# Reading the interface of a nanobody against a colicin-like immunity protein

The starting design is a nanobody (VHH) that sits across helices and loops of the self-protective colicin-like immunity protein from Bradyrhizobium, using all three CDRs and part of its framework.

Target sequence: MNSLHTWLSQQHHGLHTFREFQQRLHDACKDEPDQQGLCRLLNAVVDNYVDTFDEEPLPVAVADHAYQRLLDLVADIDFDASAEQRLATINRVAASDLLH

Starting design: EVQLLESGGGLVQPGGSLRLSCAASGFTVSDFLMSWVRQAPGKGPEWVSGIFSISGTTYYADSVKGRFTISRDNSKNTLYLQMNSLRAEDTAVYYCARLGRDMSGSRGNYRGQGTLVTVSS

Folding the sequences together gives this model.
């Protein structure tokens, strides 16, 4: 997760970055059997945003907002955290929307 | 049922002003990213302005910044666009849009039928 956050922090904020994030998230999670719930929820959060703008104009202000929201979500993820902390993270991600 | 009904368009001279309204039903406007999009004759849709759900932060296309103001009235569940210093290039059909999904995860981008603004001498 730290390498994914670092990669994301260096990207432009266009819709392509979010699609590439989904691919990199899949790769970061495929060897993490204990993290599959969190990975699928985070992917669903990003997928909802990508789907919203797939055929819509994407204003810079909206892209900047969604990018910062995603960056903050990823910064809070620790695969090595306790089970209690990981459950709290799952619930926080499940309640998240990149357009809020 | 989600509905968006735009009104307030009309014919106005250059330099004039209009206020557009968007009456929303079936959802709460402050729960969603709300925006105005316009489409000039023979052109594709152009994003104009938006207001974020929670923060209420507003954003504008460069072509309208300083001239247009987006706002909402949560008690009337209505979105507004105040358009000042109108120019011929502002002539378009203006649409109110709701972007994003509800908590059920259903895709929910919506637009109204639009209101025509004509800026002409």
């Amino acid at each position: 997760m730290n390498s994914l956050h670092t990669w994301l922090s260096q990207q432009h904020h266009g819709l392509h970055t979010f699609r590439e994030f989904q691919q990199r998230l899949h790769d970061a999670c495929k060897d993490e059997p204990d993290q599959q719930g969190l990975c699928r929820l985070l992917n669903a959060v990003v997928d909802n945003y990508v789907d919203t703008f797939d055929e819509e104009p994407l204003p810079v202000a909206v892209a900047d907002h969604a990018y910062q929201r995603l960056l903050d979500l990823v910064a809070d993820i620790d695969f090595d955290a306790s089970a209690e902390q990981r459950l709290a993270t799952i619930n926080r991600v499940a309640a998240s929307d990149l357009l809020h | 049922e989600v509905q968006l009904l735009e009104s307030g368009g009309g014919l106005v001279q250059p330099g004039g002003s209009l206020r557009l309204s968007c009456a929303a039903s079936g959802f709460t406007v402050s729960d969603f990213l709300m925006s105005w999009v316009r489409q000039a004759p023979g052109k594709g849709p152009e994003w104009v302005s938006g207001i974020f759900s929670i923060s209420g932060t507003t954003y504008y296309a460069d072509s309208v910044k300083g001239r247009f103001t987006i706002s909402r009235d949560n008690s009337k569940n209505t979105l507004y666009l105040q358009m000042n210093s109108l120019r011929a290039e502002d002539t378009a059909v203006y649409y109110c849009a709701r972007l994003g999904r509800d908590m059920s995860g259903s895709r929910g981008n919506y637009r109204g039928q639009g209101t025509l603004v004509t800026v002409s001498s």

All structures and binding effects here come from a model, so experiments might show something different. Numbering runs sequentially along each chain, without an antibody scheme.

Binder L33, W47, F52, Y59 and L99 cover a largely nonpolar surface formed by target F53, P59, A61, V62, H65 and L99. Binder S53 and I54 meet the target's last residue, H100, while CDR3 makes polar contacts with target N48, D51 and T52.

Each mutant is built from and compared with the incumbent, the best design so far. Substitutions are always in the binder, as are residues not marked as the target's.

## S53T + R107H + N109I

S53 hydrogen-bonds to target H100, R107 forms a salt bridge with target D51, and N109 bonds to the backbone of target T52. What follows from replacing all three?

Prediction: The mutant is predicted to be neutral, and the start remains the incumbent. In a shifted pose, T53 grazes target H100, H107 meets target N48, and I109 lies against target T52 and E56. New hydrogen bonds from W47 and R101 may offset the lost salt bridges.

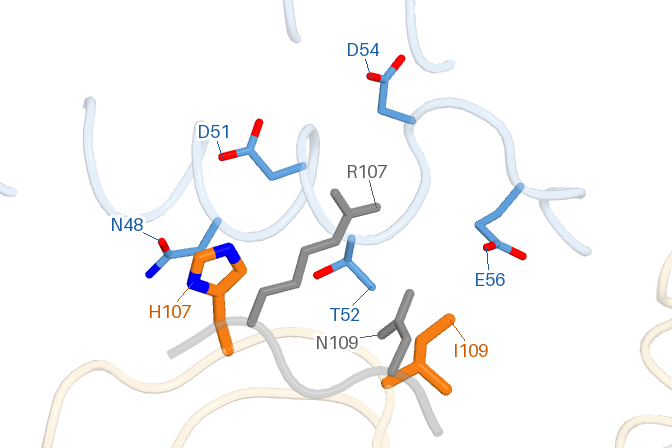
R107H and N109I, with old side chains gray, new ones orange, and target residues, including N48, D51, T52 and E56, blue. Throughout, dashed lines are the polar contacts of just the one model drawn; only those that persist from model to model count as bonds in the text.

## L33Y + G100T

L33 in CDR1 rests on target V62 and L99, and G100 in CDR3 skims target T52 and L99. How do larger residues fare?

Prediction: Predicted affinity decreases. The model finds no reliable pose, so crowding near target L99 is only a guess.

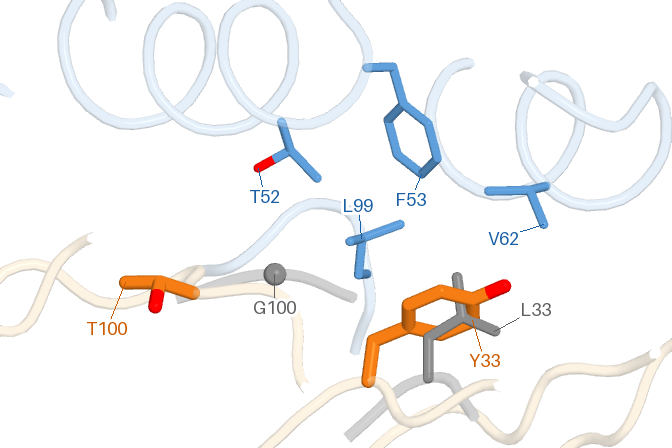
L33Y and G100T with target T52, F53, V62 and L99.

## R101H + R107E

Both CDR3 arginines pair with target D51, and R101 also bonds to target N48. What happens without them?

Prediction: Expected affinity is about unchanged. H101 stays against target N48 and D51, while E107 has no lasting contact. New hydrogen bonds from D31 to target H100 and W47 to target P57 may compensate.

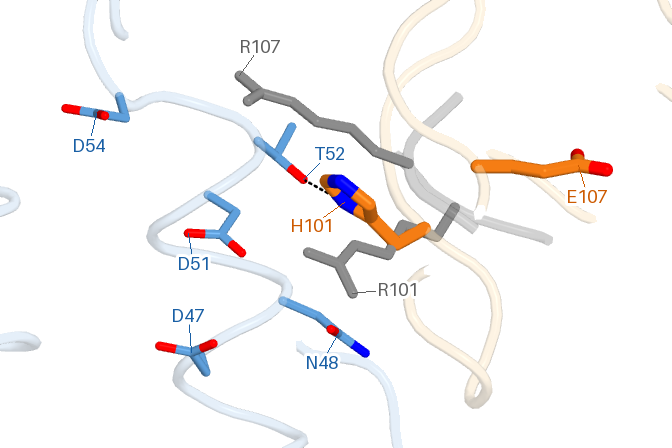
R101H and R107E with target N48, D51 and T52.

## L33I + R101Q

L33 touches target V62 and L99, while R101 engages target N48 and D51. What do a leucine isomer and an uncharged amide do?

Prediction: This mutant is inferior by the score and cannot be placed with confidence. Since R101 is replaceable in the previous mutant, isoleucine's branching is the likelier cause, though it is not tested alone.

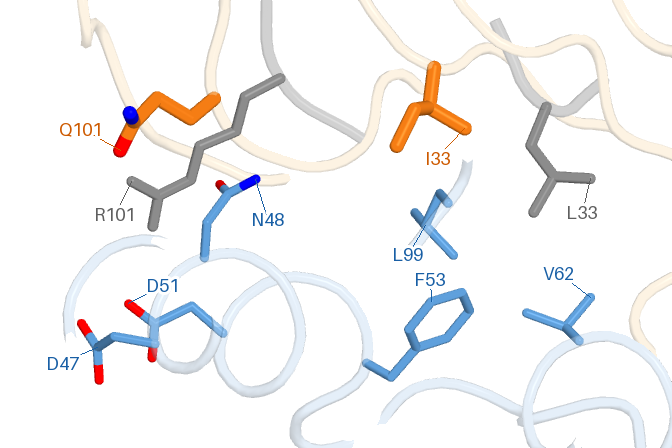
R101Q and L33I with target N48, D51, V62 and L99.

## F52Y + Y59W

In CDR2, F52 lies on target V62 and H65, and Y59 on target P59, A61 and V62. What comes of enlarging both aromatics?

Prediction: The pair is expected to reduce affinity. No dependable pose emerges; the added hydroxyl or broader ring may fit this helical surface poorly.

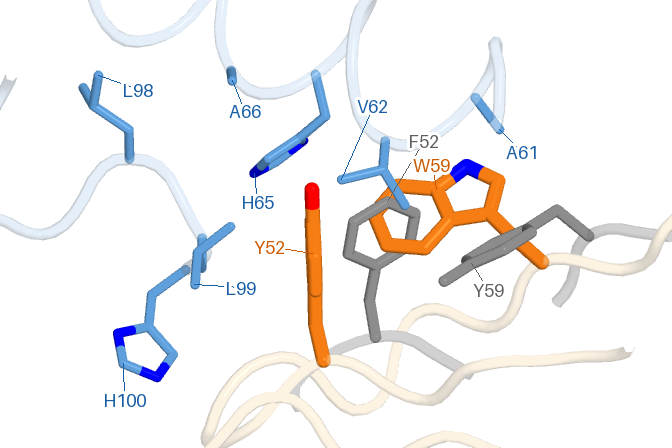
F52Y and Y59W with target A61, V62 and H65.

## S53P + M103L

S53 in CDR2 hydrogen-bonds to target H100, and M103 in CDR3 has no stable contact. How do proline and leucine compare?

Prediction: Predicted affinity increases, and this mutant becomes the incumbent. P53 rests against target H100 in place of the hydrogen bond, while L103 remains free. Proline plausibly supplies a compact contact and stiffens the loop, but its share is not isolated.

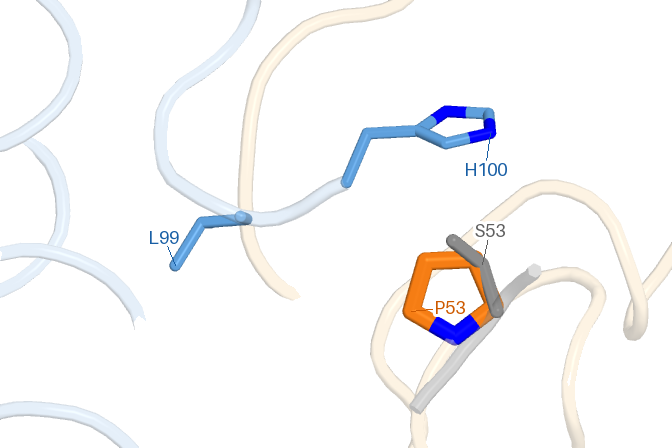
S53P with target L99 and H100.

## I54L + L99F + D102G

I54 now only brushes target H100, binder L99 touches target F53, and D102 has no steady partner. What does changing them together do?

Prediction: The trio is predicted to be beneficial and is carried forward. L54 settles on target H100, F99 spans target T52, F53 and E56, and the G102 backbone bonds to target N48. R101 trades its bond to target N48 for target D97 and H100, and L103 reaches target A44. Glycine may let CDR3 rearrange while removing a negative charge near an acidic surface.

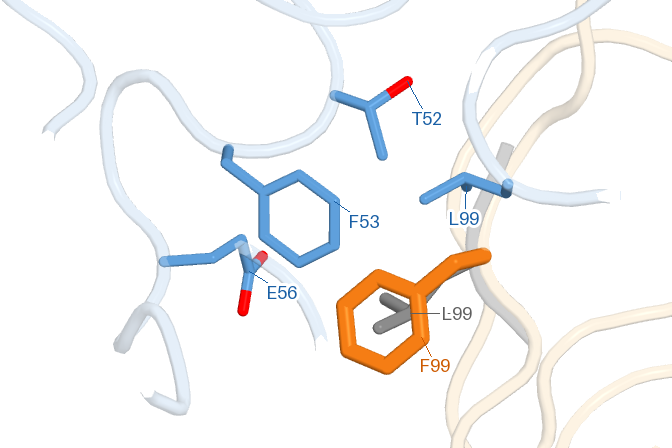
L99F with target T52, F53, E56 and L99.

## G100N + L103D

G100 lightly touches target T52 and L99, and L103 leans on target A44 and V45. What if both become polar?

Prediction: The change is predicted to be deleterious. N100 hydrogen-bonds to target T52, but D103 disengages and R101 loses its links to target D97 and H100. The new bond apparently does not repay the disturbance to CDR3.

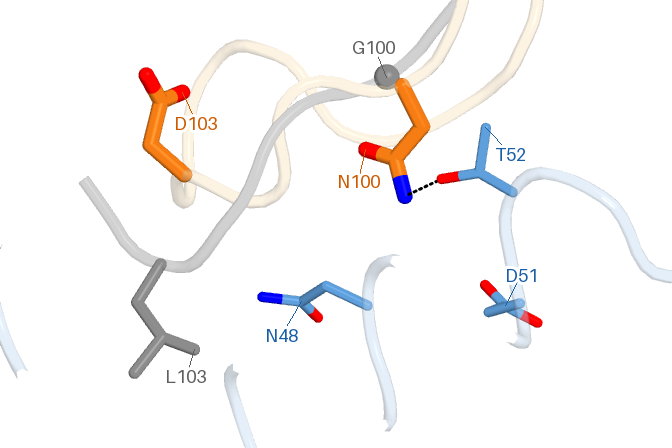
L103D and G100N with target N48, D51 and T52, the old binder overlaid on the new pose.

## P53L + N109L

P53 sits against target H100, and N109 bonds to the backbone of target T52. How does leucine serve at each site?

Prediction: Predicted affinity decreases sharply. L53 still meets target H100, but L109 loses contact, L33 leaves target V62, L54 leaves target H100, and the R101 salt bridge breaks. Leucine offers neither proline's rigidity nor asparagine's hydrogen-bonding side chain, and either loss could matter.

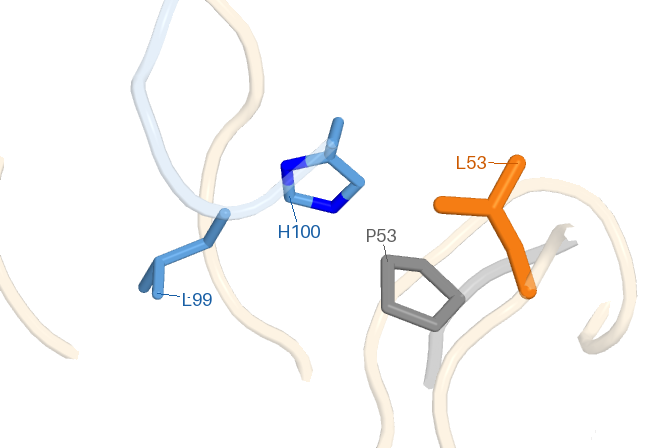
P53L with target L99 and H100.

## P53N + L103Y

With P53 on target H100 and L103 on target A44 and V45, what do an amide and an aromatic ring bring?

Prediction: The mutant is far inferior by the score. N53 keeps contact with target H100 and adds a hydrogen bond, while Y103 finds no steady partner. Loop shape may count for more at position 53 than an extra bond.

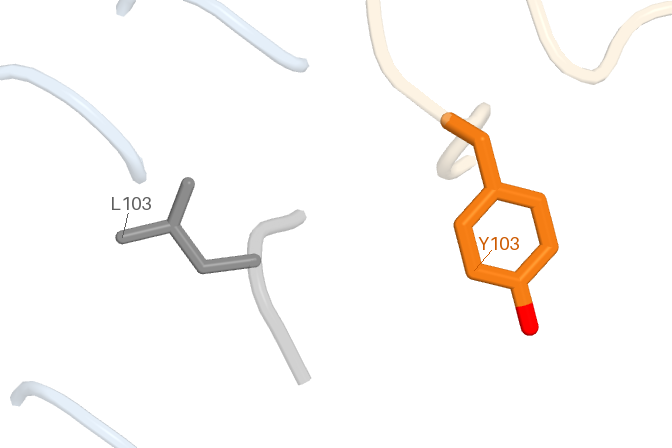
L103Y, the old binder overlaid on the new pose, with no target residue near enough to draw.

## P53L + L103G

Starting from the same contacts, P53 with target H100 and L103 with target A44 and V45, what about leucine and glycine?

Prediction: These are expected to reduce affinity greatly. L53 reaches target L99 and H100, G103 makes no lasting contact, and R101 loses its bond to target H100. Proline's removal recurs in these large losses, suggesting that its backbone constraint matters.

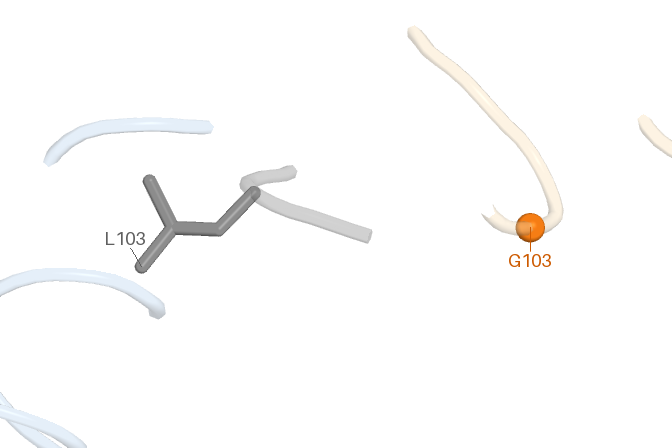
L103G, the old binder superposed on the new pose, with no target residue in drawing range.

## Y59F + G100A + G102N

Y59 covers target P59, A61 and V62, G100 skims target T52 and L99, and G102 bonds to target N48. What follows from removing a hydroxyl and replacing both glycines?

Prediction: Modelled affinity falls. F59 keeps the same partners, A100 makes only glancing contact, and N102 bonds through its backbone to target D97 instead. The contacts do not clearly explain the loss.

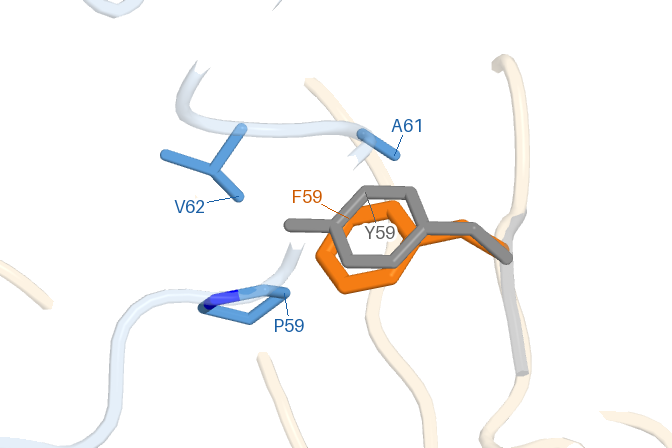
Y59F with target P59, A61 and V62.

## P53Y + F99I

P53 meets target H100, and F99 covers target T52, F53 and E56. What if the first becomes aromatic and the second aliphatic?

Prediction: The pair is predicted to be strongly deleterious. With no trustworthy pose there are no contacts to read, though the result matches the other replacements of P53.

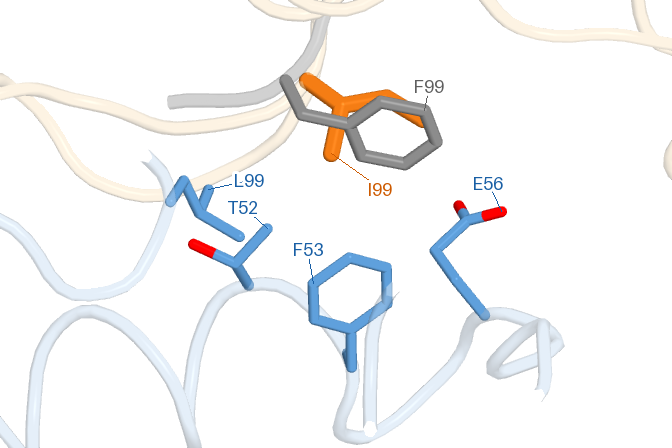
F99I with target T52, F53, E56 and L99.

## L54F + F99T + L103Q

L54 touches target H100, F99 target T52, F53 and E56, and L103 target A44 and V45. How do a ring and two polar residues perform?

Prediction: They are inferior by the score. F54 stays on target H100, T99 retains only target F53, and Q103 loses contact. Reduced nonpolar burial by CDR3 is a plausible cause.

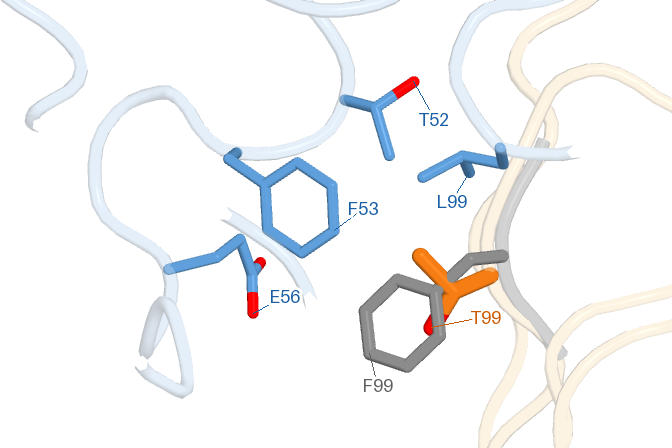
F99T with target T52, F53, E56 and L99.

## Y59W + G100Y

Y59 lies over target P59, A61 and V62, while G100 just reaches target T52 and L99. What does more aromatic bulk do?

Prediction: Predicted affinity decreases. W59 keeps those partners and Y100 presses on target N48, T52 and L99, but F99 and N109 lose their hold on target T52. The tyrosine may gain its contacts by displacing its neighbours.

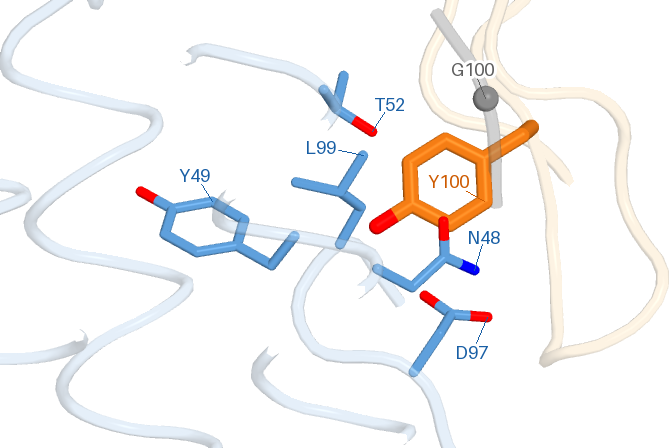
G100Y with target N48, T52, D97 and L99.

## F52V + G102R

F52 rests on target V62 and H65, and the G102 backbone bonds to target N48. What results from shrinking one and giving the other a long, charged side chain?

Prediction: A large drop in affinity is expected, and the pose is unresolved. Valine may be too short to fill the ring's place, although arginine could contribute too.

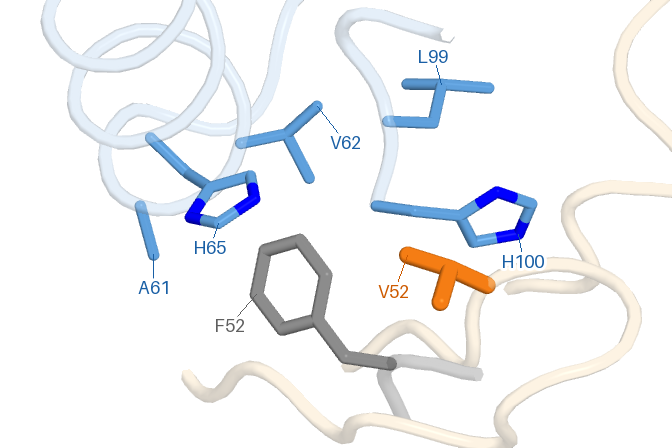
F52V with target A61, V62 and H65.

## L54I + G102P + S104G

L54 contacts target H100, G102 bonds to target N48, and S104 grazes target A94 and A95. What do an isomer swap and altered CDR3 flexibility yield?

Prediction: The mutant is about level by the score, so the incumbent stays. I54 still meets target H100, while P102 and G104 have no stable contacts. R101 switches from target D97 and H100 back to target N48 and D51, suggesting that this loop has comparable alternative arrangements.

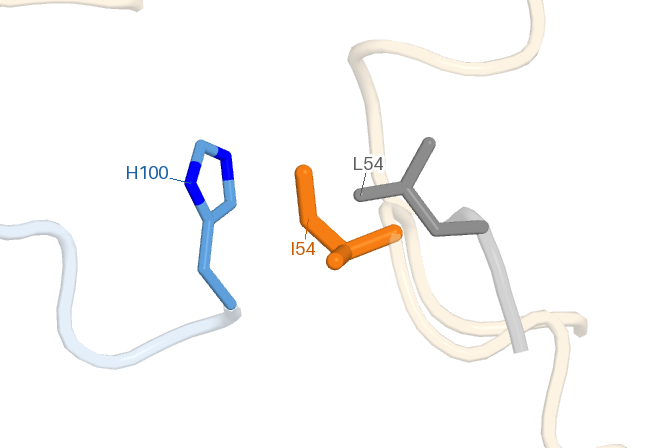
L54I with target H100.

## F99L + L103V

F99 spans target T52, F53 and E56, and L103 touches target A44 and V45. How do smaller hydrophobic residues compare?

Prediction: They are expected to enhance affinity, giving a new incumbent. Binder L99, the starting residue, holds target F53 and E56, V103 only brushes target H100, and R101 loses its salt bridge to target D97 and a hydrogen bond to target H100. These thinner contacts do not explain the gain.

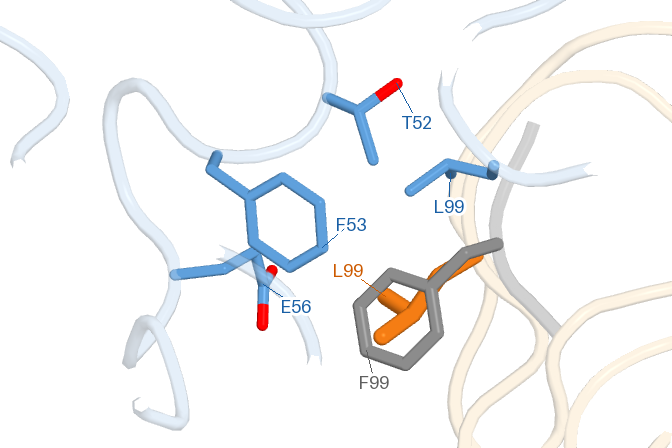
F99L with target T52, F53, E56 and L99.

## V29I + F52M

V29 in CDR1 has no steady contact, and F52 lies against target V62 and H65. What if the first grows and the second becomes a flexible chain?

Prediction: Predicted affinity decreases steeply, with no convincing pose. As with the other replacements of F52, a lost fit of the phenyl ring is plausible, but V29I cannot be excluded.

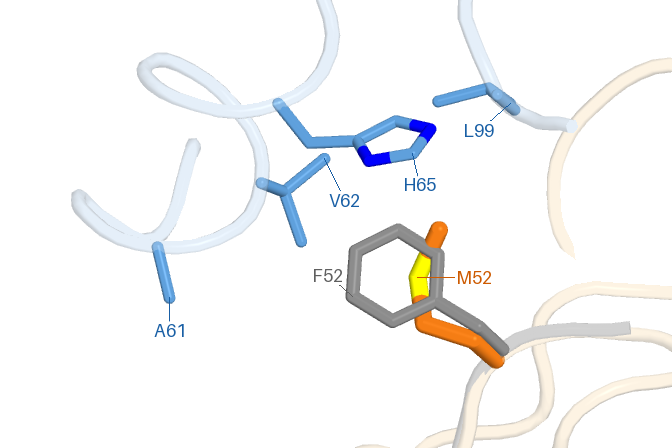
F52M with target A61, V62, H65 and L99.

## The final design: S53P + I54L + D102G + M103V

The overall best is the F99L + L103V mutant, which differs from the start at these four positions. It is far superior to the start by the score, and its predicted interface is moderately confident.

Final sequence: EVQLLESGGGLVQPGGSLRLSCAASGFTVSDFLMSWVRQAPGKGPEWVSGIFPLSGTTYYADSVKGRFTISRDNSKNTLYLQMNSLRAEDTAVYYCARLGRGVSGSRGNYRGQGTLVTVSS

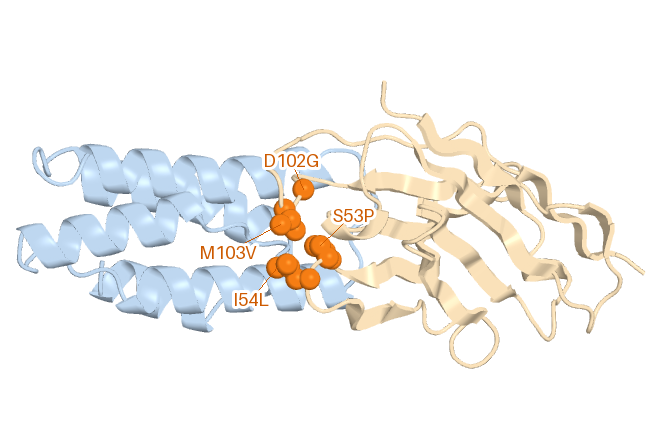
The whole final complex, target pale blue and binder pale orange, with side chains that differ from the start as orange spheres.

## What does this target want from a binder?

The predictions favor a closely fitted nonpolar core: L33 on target V62 and L99, F52 on target V62 and H65, and Y59 on target P59, A61 and V62. Framework P45 and W47 cover the target loop around P57 and P59. Proline is favored at position 53, against target H100, and leucine or phenylalanine at 99, against target F53.

At the polar edge, the final model has N109 bonded to the backbone of target T52, R107 to target N48, and the R101 backbone to target H100. The salt bridges appear dispensable. The best designs carry glycine at 100 and 102 and an aliphatic residue at 103, although proline at 102 is tolerated in one combination.

Because every mutant combines substitutions, these preferences are inferences. The predictions argue most strongly against replacing F52 or P53, and also disfavor changing L33 or Y59, adding a side chain at 100, or making 99 or 103 polar.